Substitutions in a minibinder against YhcF

The target was YhcF, a putative HTH-type transcriptional regulator from Bacillales.

Target sequence: MKEETELLPDHFQTDPSRPIYEQFVEQIRARIVSGLIPAGSRLPSVRDLAADRRVNPTTAARTYQELERKKLIVTYRGQGTFVTNSADTIQEARKEMAVEAVRQFKDIAQSLGLTVNEMIQLADQEEA

Starting binder sequence: SPELRRKIARLRDALRRIERAYDIARLLGAGDPGDEDVEELIDNLIRVYNALQNILERVIRALQ

Predicted structure:
Amino acid sequence: MKEETELLPDHFQTDPSRPIYEQFVEQIRARIVSGLIPAGSRLPSVRDLAADRRVNPTTAARTYQELERKKLIVTYRGQGTFVTNSADTIQEARKEMAVEAVRQFKDIAQSLGLTVNEMIQLADQEEA
Amino acid sequence: SPELRRKIARLRDALRRIERAYDIARLLGAGDPGDEDVEELIDNLIRVYNALQNILERVIRALQ
């Protein structure tokens, strides 16, 4: 049983070709949608996130700004930042993530000069 | 061979992207067990990853 809510894995490895805040947003959103970060949970401050993950405070602030824009977290003045309690919002984020994952699969195929079907056929041929 | 080196770089990038997509898809599946579309996506990611690894190994050996 986890004794505390983890926003990110301890050894979250970032891709240097992408902005760190985008990768944090992607991971935190996935953890909210999956329930690893429960609805209504209190999140660390921007300062605490930055210190814990050893990133620039601007990176942590951008991360929270994007999550707020997506309505996945809410900041209450004087009380802190919390994961939304809206089940509808979380379900919409889940659908968006699924669409994005399929799109990434298509983008990977295109980077190799393949269609999605060709990439799957390639996997079939390698198993044979 | 500059062509083979470019192909290796593209394959490595594709593998990193697949790993990232797999991490996200696995979390989606954990939040909604039994979602057949997510389960199919996870299976495709694993299968394509293994295939690209095999191709990468063959391309690297072609440089030798």
């Amino acid at each position: 049983m986890k004794e505390e809510t983890e926003l990110l894995p301890d050894h979250f490895q970032t891709d240097p070709s992408r902005p760190i805040y985008e990768q944090f947003v992607e991971q935190i959103r996935a953890r909210i949608v999956s329930g690893l970060i429960p609805a209504g949970s209190r999140l660390p401050s921007v300062r605490d996130l930055a210190a814990d993950r050893r990133v620039n405070p601007t990176t942590a602030a951008r991360t929270y700004q994007e999550l707020e824009r997506k309505k996945l977290i809410v900041t209450y003045r004087g009380q802190g930042t919390f994961v939304t309690n809206s089940a509808d919002t979380i379900q919409e984020a889940r659908k968006e993530m699924a669409v994005e994952a399929v799109r990434q699969f298509k983008d990977i195929a295109q980077s190799l000069g393949l269609t999605v079907n060709e990439m799957i056929q390639l996997a079939d041929q390698e198993e044979a | 061979s500059p062509e083979l080196r470019r192909k290796i770089a593209r394959l490595r990038d594709a593998l990193r992207r697949i790993e990232r997509a797999y991490d996200i898809a696995r979390l989606l599946g954990a939040g909604d067990p039994g979602d057949e579309d997510v389960e199919e996506l996870i299976d495709n990611l694993i299968r394509v990853y293994n295939a690209l690894q095999n191709i990468l190994e063959r391309v690297i050996r072609a440089l030798q």

All structures and effects on binding described here were computed, not measured.

The first candidate carried R47N/A51V in the binder's second helix. R47 had formed salt bridges with target D124 and E127, and A51 had rested against target A123 and E126. Once these substitutions were introduced, the binder was predicted to bind far more weakly than the starting design. It could not be placed reliably on the target. Lost charge pairing or crowding by the branched valine could have been responsible, and neither substitution was kept.

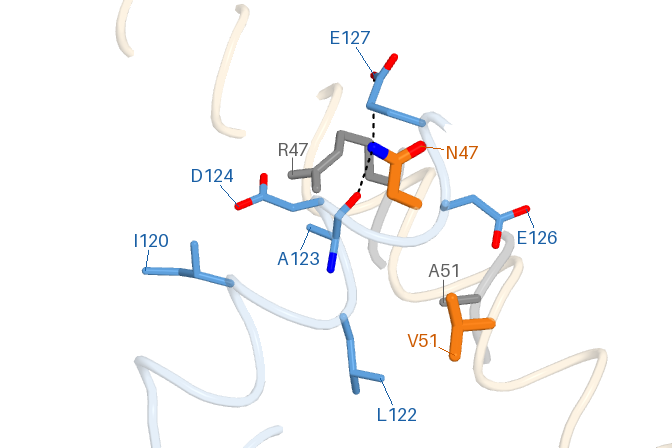
R47N/A51V near target A123, D124, E126 and E127, with old side chains in gray, new ones in orange and target residues in blue. Throughout, dashed lines are the polar contacts of just the one model drawn; the text follows the consensus of the predictions, so the two can differ.

The next candidate, R47H, changed only the arginine that paired with target D124 and E127. The result was a predicted loss of affinity. H47 made a hydrogen bond to target E127, but the salt bridges were gone. Histidine is shorter than arginine and mostly uncharged at neutral pH, so it probably served this acidic patch less well. R47 stayed.

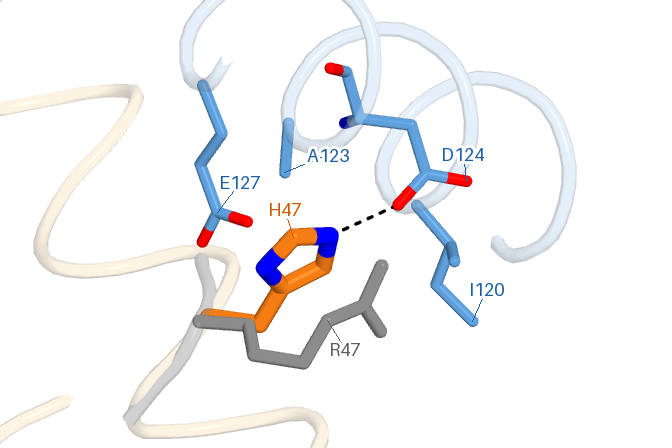
R47H beside target I120, A123, D124 and E127.

In I24P/D35V/L41I, the substitutions fell in the first helix, the loop and the second helix. I24 had lain against target E26 and L41 against target A101, while D35 had no lasting partner. Modelled association was strongly disfavored relative to the starting design, and no dependable bound arrangement emerged. Proline lacks the amide hydrogen needed for helical hydrogen bonding, which made I24P a plausible cause, although it was not tested alone.

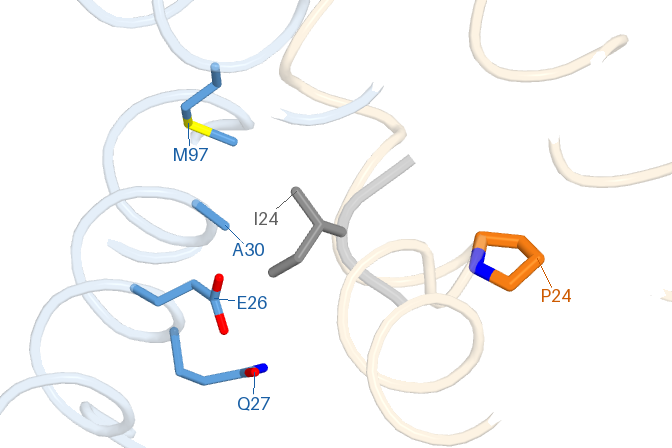
I24P, laid onto the earlier design's pose, near target E26, Q27, A30 and M97.

Another candidate combined R20E/G31Q/I55R. R20 had contacted target E26 and the like-charged R18, G31 had grazed target S34 and R94, and I55 had packed against target L122 and E126. The predicted binding outlook was much poorer than for the starting design, with no trustworthy model of the complex. Glutamate at position 20 may have traded repulsion from target R18 for repulsion from E26, and arginine at 55 may have spoiled nonpolar packing.

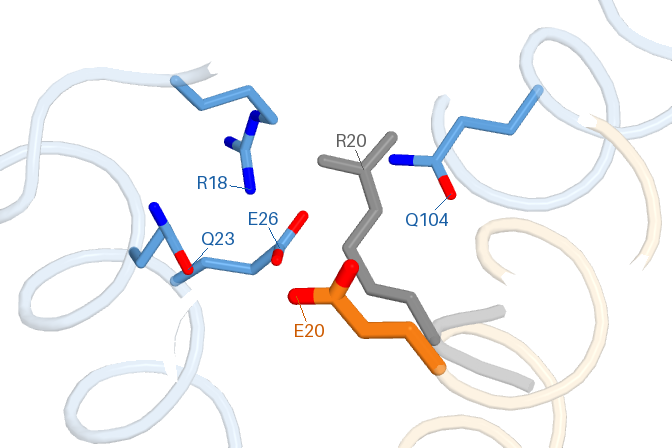
R20E, laid onto the earlier design's pose, near target R18, Q23, E26 and Q104.

L11I/N44D/N54K replaced N44, which sat against target I120, along with L11 and N54, which only brushed target L112 and E126, respectively. Computed affinity was lower than that of the starting design. I11 had no persistent contact, D44 lay against target F105 and I120, and K54 hydrogen bonded to the backbone of target E126. These contacts did not readily explain the decline, and the candidate was set aside.

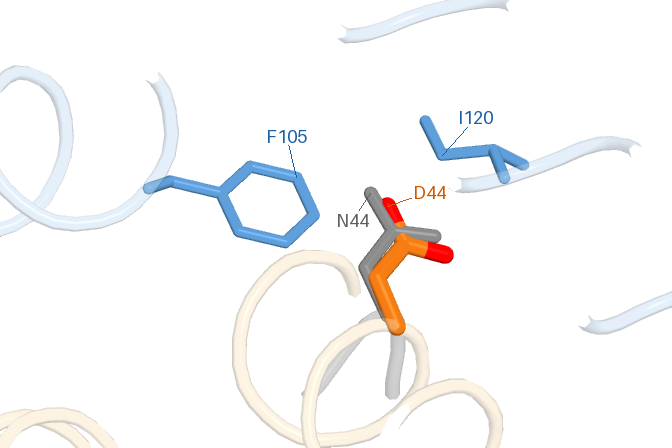
N44D beside target F105 and I120.

N44Q/R47N lengthened the amide next to target I120 and replaced the arginine bridging target D124 and E127. With both in place, the design became a much weaker binder in the prediction, and its position on the target was uncertain. Removal of the positive charge at 47 was a likely contributor, in keeping with R47H, though N44Q may have shared the blame.

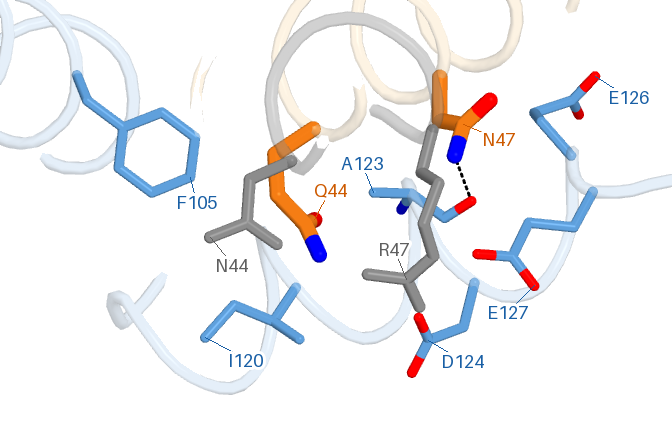
N44Q/R47N near target F105, I120, D124 and E127.

The candidate L28I/N44D/L45Q altered both helices. L28 had packed against target R94, M97 and A98, with a backbone hydrogen bond to R94, while N44 had touched target I120 and L45 target F105. The combination brought a predicted gain in affinity and became the best design so far.

I28 retained the contacts with target M97 and A98, D44 met target F105 and I120, and Q45 stayed against F105. Elsewhere, binder I24 reached target A30 and binder V48 reached target I120, while binder R20 lost its packing against target R18 and E26. These changes suggested a small shift in how the helices were seated. No single substitution could be credited, and N44D had also appeared in a candidate that fared worse.

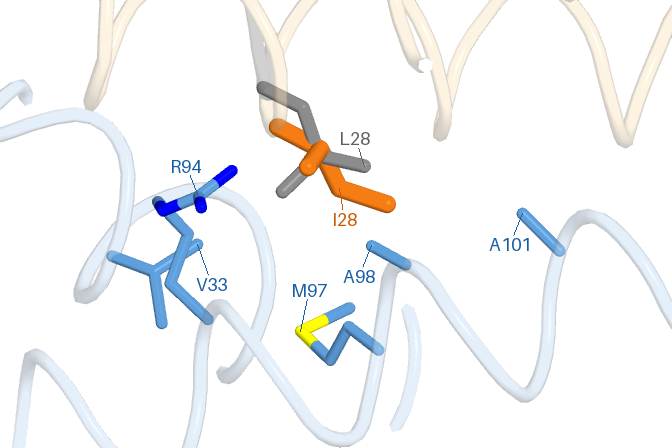
L28I among target V33, R94, M97, A98 and A101.

On this new background, K7A/E36R changed two binder residues that had no regular contact with the target. Predicted association was strongly disfavored relative to the best design so far. Neither new residue made a steady contact either, so the contacts offered no explanation. An effect on the binder's own fold or charge distribution was possible, and the pair was dropped.

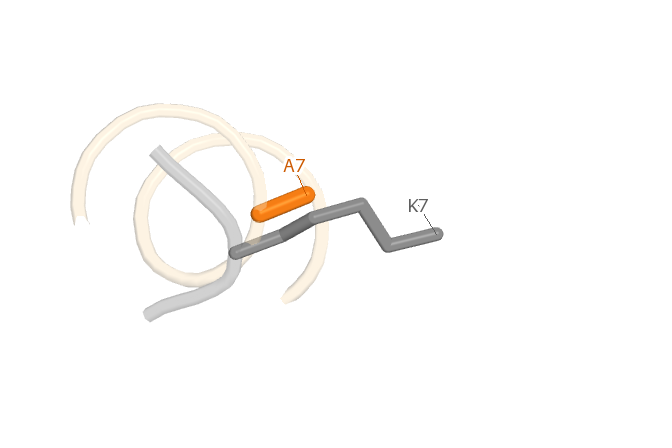
K7A, with no target residue close enough to be drawn.

D13N/A30R lay in the first helix, where D13 had no stable target partner and binder A30 only skimmed target S34. The computed binding outlook improved, and both substitutions were carried forward into the best design so far. N13 still lacked a partner, and R30 only grazed target S34 and L36. However, binder I28 gained packing against target A30 and V33, and binder D32 exchanged packing against target R94 for a backbone hydrogen bond with target Q91. Binder L41 lost contact with target A101 and F105. The benefit was therefore probably indirect, and could have come from either substitution.

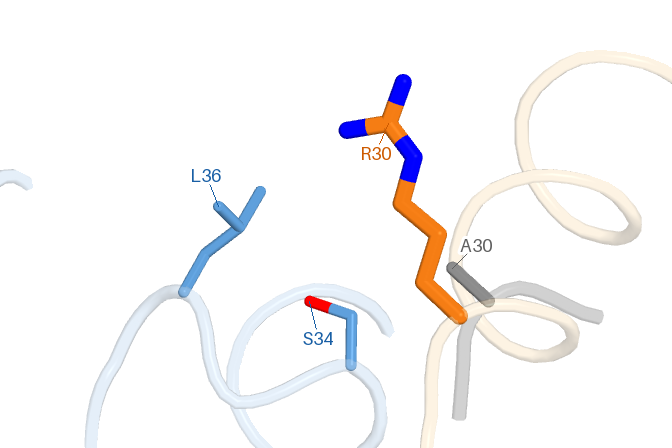
Binder A30R beside target S34 and L36.

N54R put a long, positive side chain where asparagine had made only glancing contact with target E126. Predicted affinity was similar to that of the best design so far. R54 packed against target E126 and formed a salt bridge with it, but an exposed ion pair may barely repay the cost of shedding water and ordering a flexible side chain. N54 was retained.

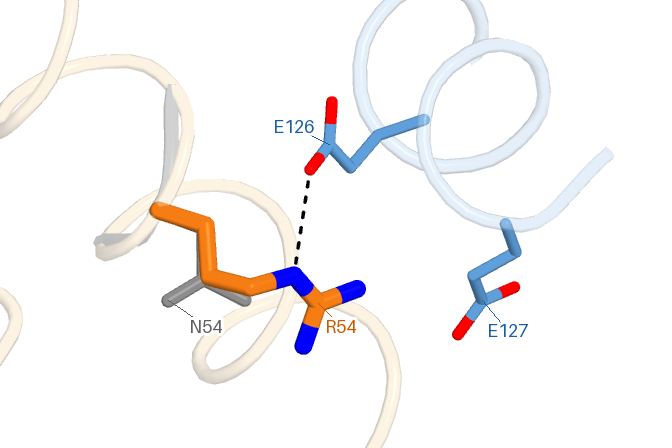
N54R beside target E126 and E127.

I28L/Q45L restored two of the original leucines. By this stage I28 contacted target A30, V33, M97 and A98 and had a backbone hydrogen bond with target R94, while Q45 hydrogen bonded to the backbone of target A98. Once the leucines returned, the binder was expected to bind far more weakly than the best design so far, and it had no well-defined placement. This suggested that the branched shape of I28, the amide of Q45, or both mattered in this background.

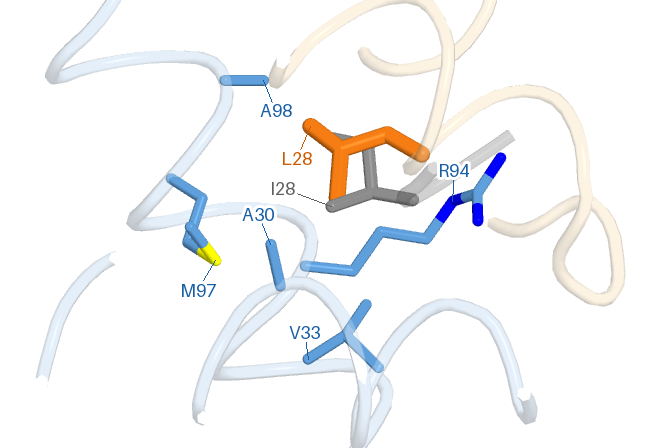
I28L among target A30, V33, R94, M97 and A98.

R10I/I28L/L56A changed the same isoleucine at the patch around target V33 and M97. It also replaced R10, which hydrogen bonded to the backbone of target S111, and L56, which had no consistent target contact. A large loss of affinity was predicted, and the complex could not be modelled with confidence. I28L was common to this decline and the preceding one, but the loss of the R10 hydrogen bond or of internal packing by L56 could also have contributed.

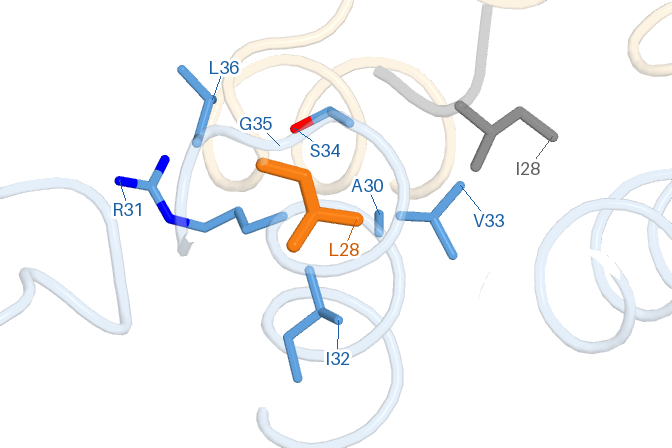
I28L, laid onto the earlier design's pose, near target A30, V33, S34 and L36.

A21L enlarged a first-helix residue that had scarcely reached target Q104. For this binder, modelled association was strongly favored over the best design so far. L21 packed against target A101, Q104, F105 and I108. Leucine suits a helix and probably filled a largely hydrophobic space that alanine had left open. That apparently outweighed the loss of hydrogen bonds from binder R10 and Y49 to the target backbone at S111 and A101, and of binder I24's contact with target A30. Because it was made alone, A21L could be credited with the gain, and it was carried forward.

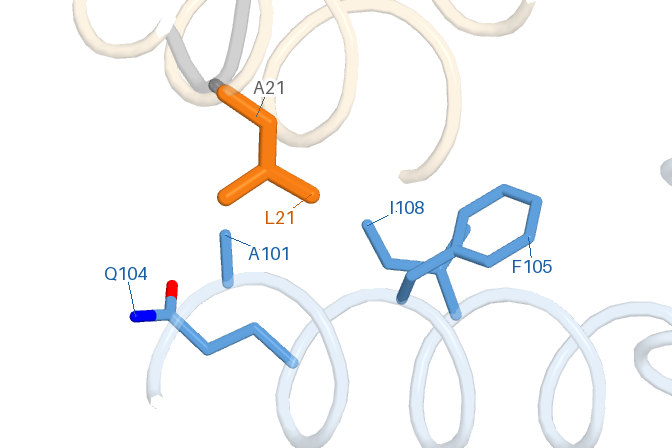
A21L among target A101, Q104, F105 and I108.

G29L added a side chain near the end of the first helix, where glycine had lightly touched target R94. The predicted binding outlook was poorer than for the best design so far. L29 found no lasting partner. Binder R30 gained contacts with target S34 and binder L41 with target A101, but L21 lost target I108, and I28 lost target A30 and V33. The added bulk may have shifted the helix away from more valuable packing, and G29 stayed.

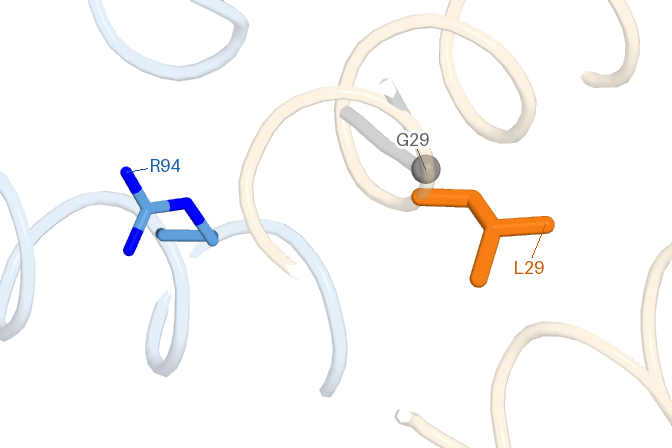
G29L near target R94.

L41D/R47G/L52F ran along the second helix. L41 had contacted target A98 and V102, R47 had paired with target D124 and E127, and L52 had nestled against target F105, M119 and A123. Computed affinity was far lower than that of the best design so far, and no reliable binding mode was found. Each substitution had a plausible cost: aspartate brought charge to a nonpolar patch, glycine removed salt bridges and favors helices poorly, and phenylalanine may have been too bulky.

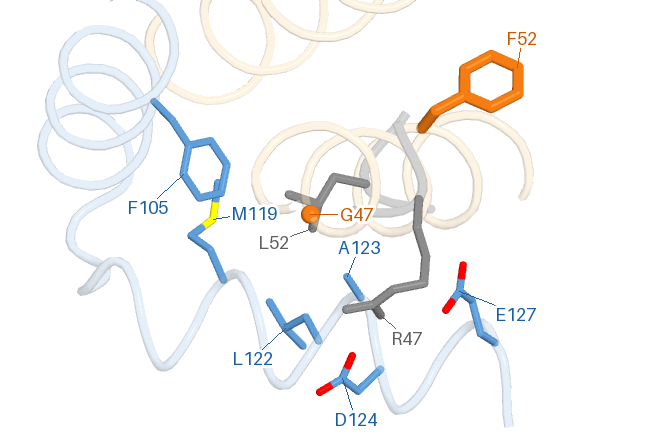
R47G/L52F, laid onto the earlier design's pose, near target F105, M119, A123, D124 and E127.

In R10K/R47E/A51L, the outgoing R10 only brushed target S111 and L112, R47 bridged target D124 and E127, and A51 sat against target A123 and E126. With these substitutions, the design became a far weaker predicted binder whose placement was unresolved. Glutamate at 47 would be expected to repel the acidic patch, and leucine at 51 may have crowded a close approach, but their effects could not be separated.

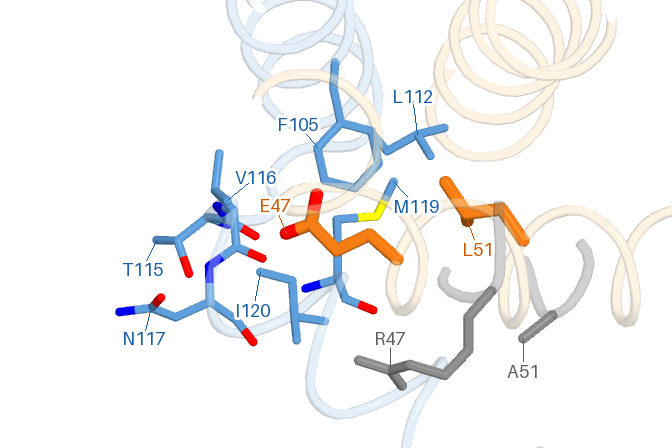
R47E/A51L, laid onto the earlier design's pose, near target F105, V116, M119 and I120.

I24K/L41M/I42R replaced three aliphatic residues. I24 had touched target E26, L41 target A98 and V102, and I42 target R94 and A98. The prediction was a large loss of affinity, without a dependable structure from which to read new contacts. Arginine at 42 may have been repelled by target R94, and any attraction between K24 and target E26 evidently did not rescue the combination.

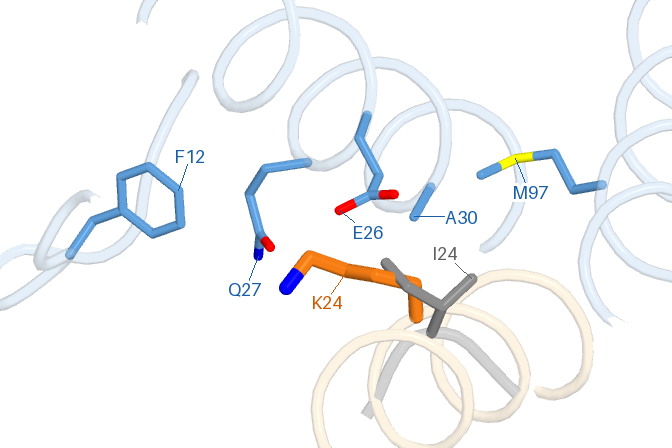
I24K, laid onto the earlier design's pose, near target F12, E26, Q27, A30 and M97.

D32R reversed the charge of a loop residue that made backbone hydrogen bonds with target Q91 and R94. Predicted association was on par with the best design so far. R32 kept the same bonds, which suggested that they depended little on the identity of the side chain. D32 was retained.

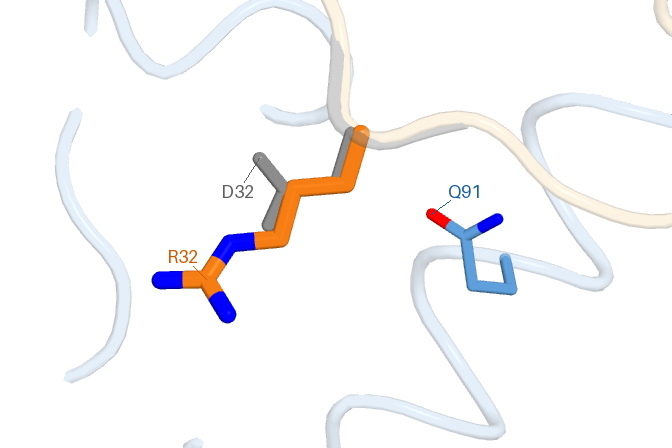
D32R beside target Q91.

The best design overall carried D13N/A21L/L28I/A30R/N44D/L45Q. It was predicted to bind far better than the starting design, and its interface was modelled with confidence.

Final binder sequence: SPELRRKIARLRNALRRIERLYDIARLIGRGDPGDEDVEELIDDQIRVYNALQNILERVIRALQ

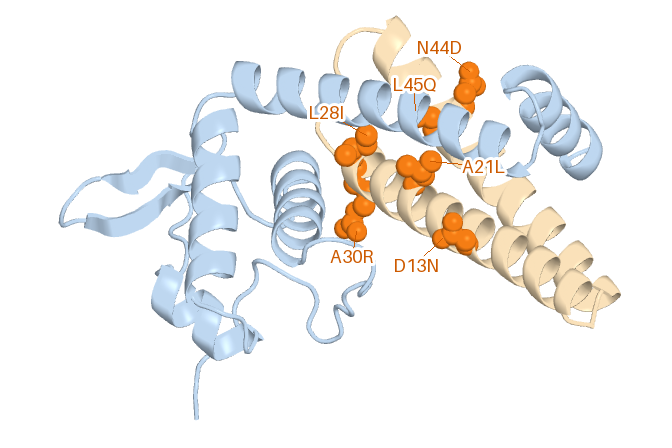
The whole final complex, with the target in pale blue, the binder in pale orange and side chains that differ from the start as orange spheres.

Taken together, the predictions favored a binder that covered the target's nonpolar helical surfaces with well-fitted aliphatic side chains. The clearest case was leucine at position 21, against target A101, Q104, F105 and I108. Isoleucine at 28, against target A30, V33, M97 and A98, and glutamine at 45, bonded to the target backbone at A98, were favored as well, though only tested in combinations. Binder I24, L41, I42, L52 and I55 extended the packing, with a small alanine at 51. Among charged positions, arginine at 47, facing target D124 and E127, had the best support, since every candidate that replaced it fared worse. In the final model, binder R16, R20, E39 and R58 also paired with target D15, E26, R94 and E126, respectively.

The predictions argued against removing the charge at 47 or placing leucine at 29 and, less directly, against proline within a helix or charged residues at the nonpolar packing positions. An extra salt bridge from position 54 brought no predicted benefit, and residues without target contacts, such as binder K7 and E36, could not be assumed free to change.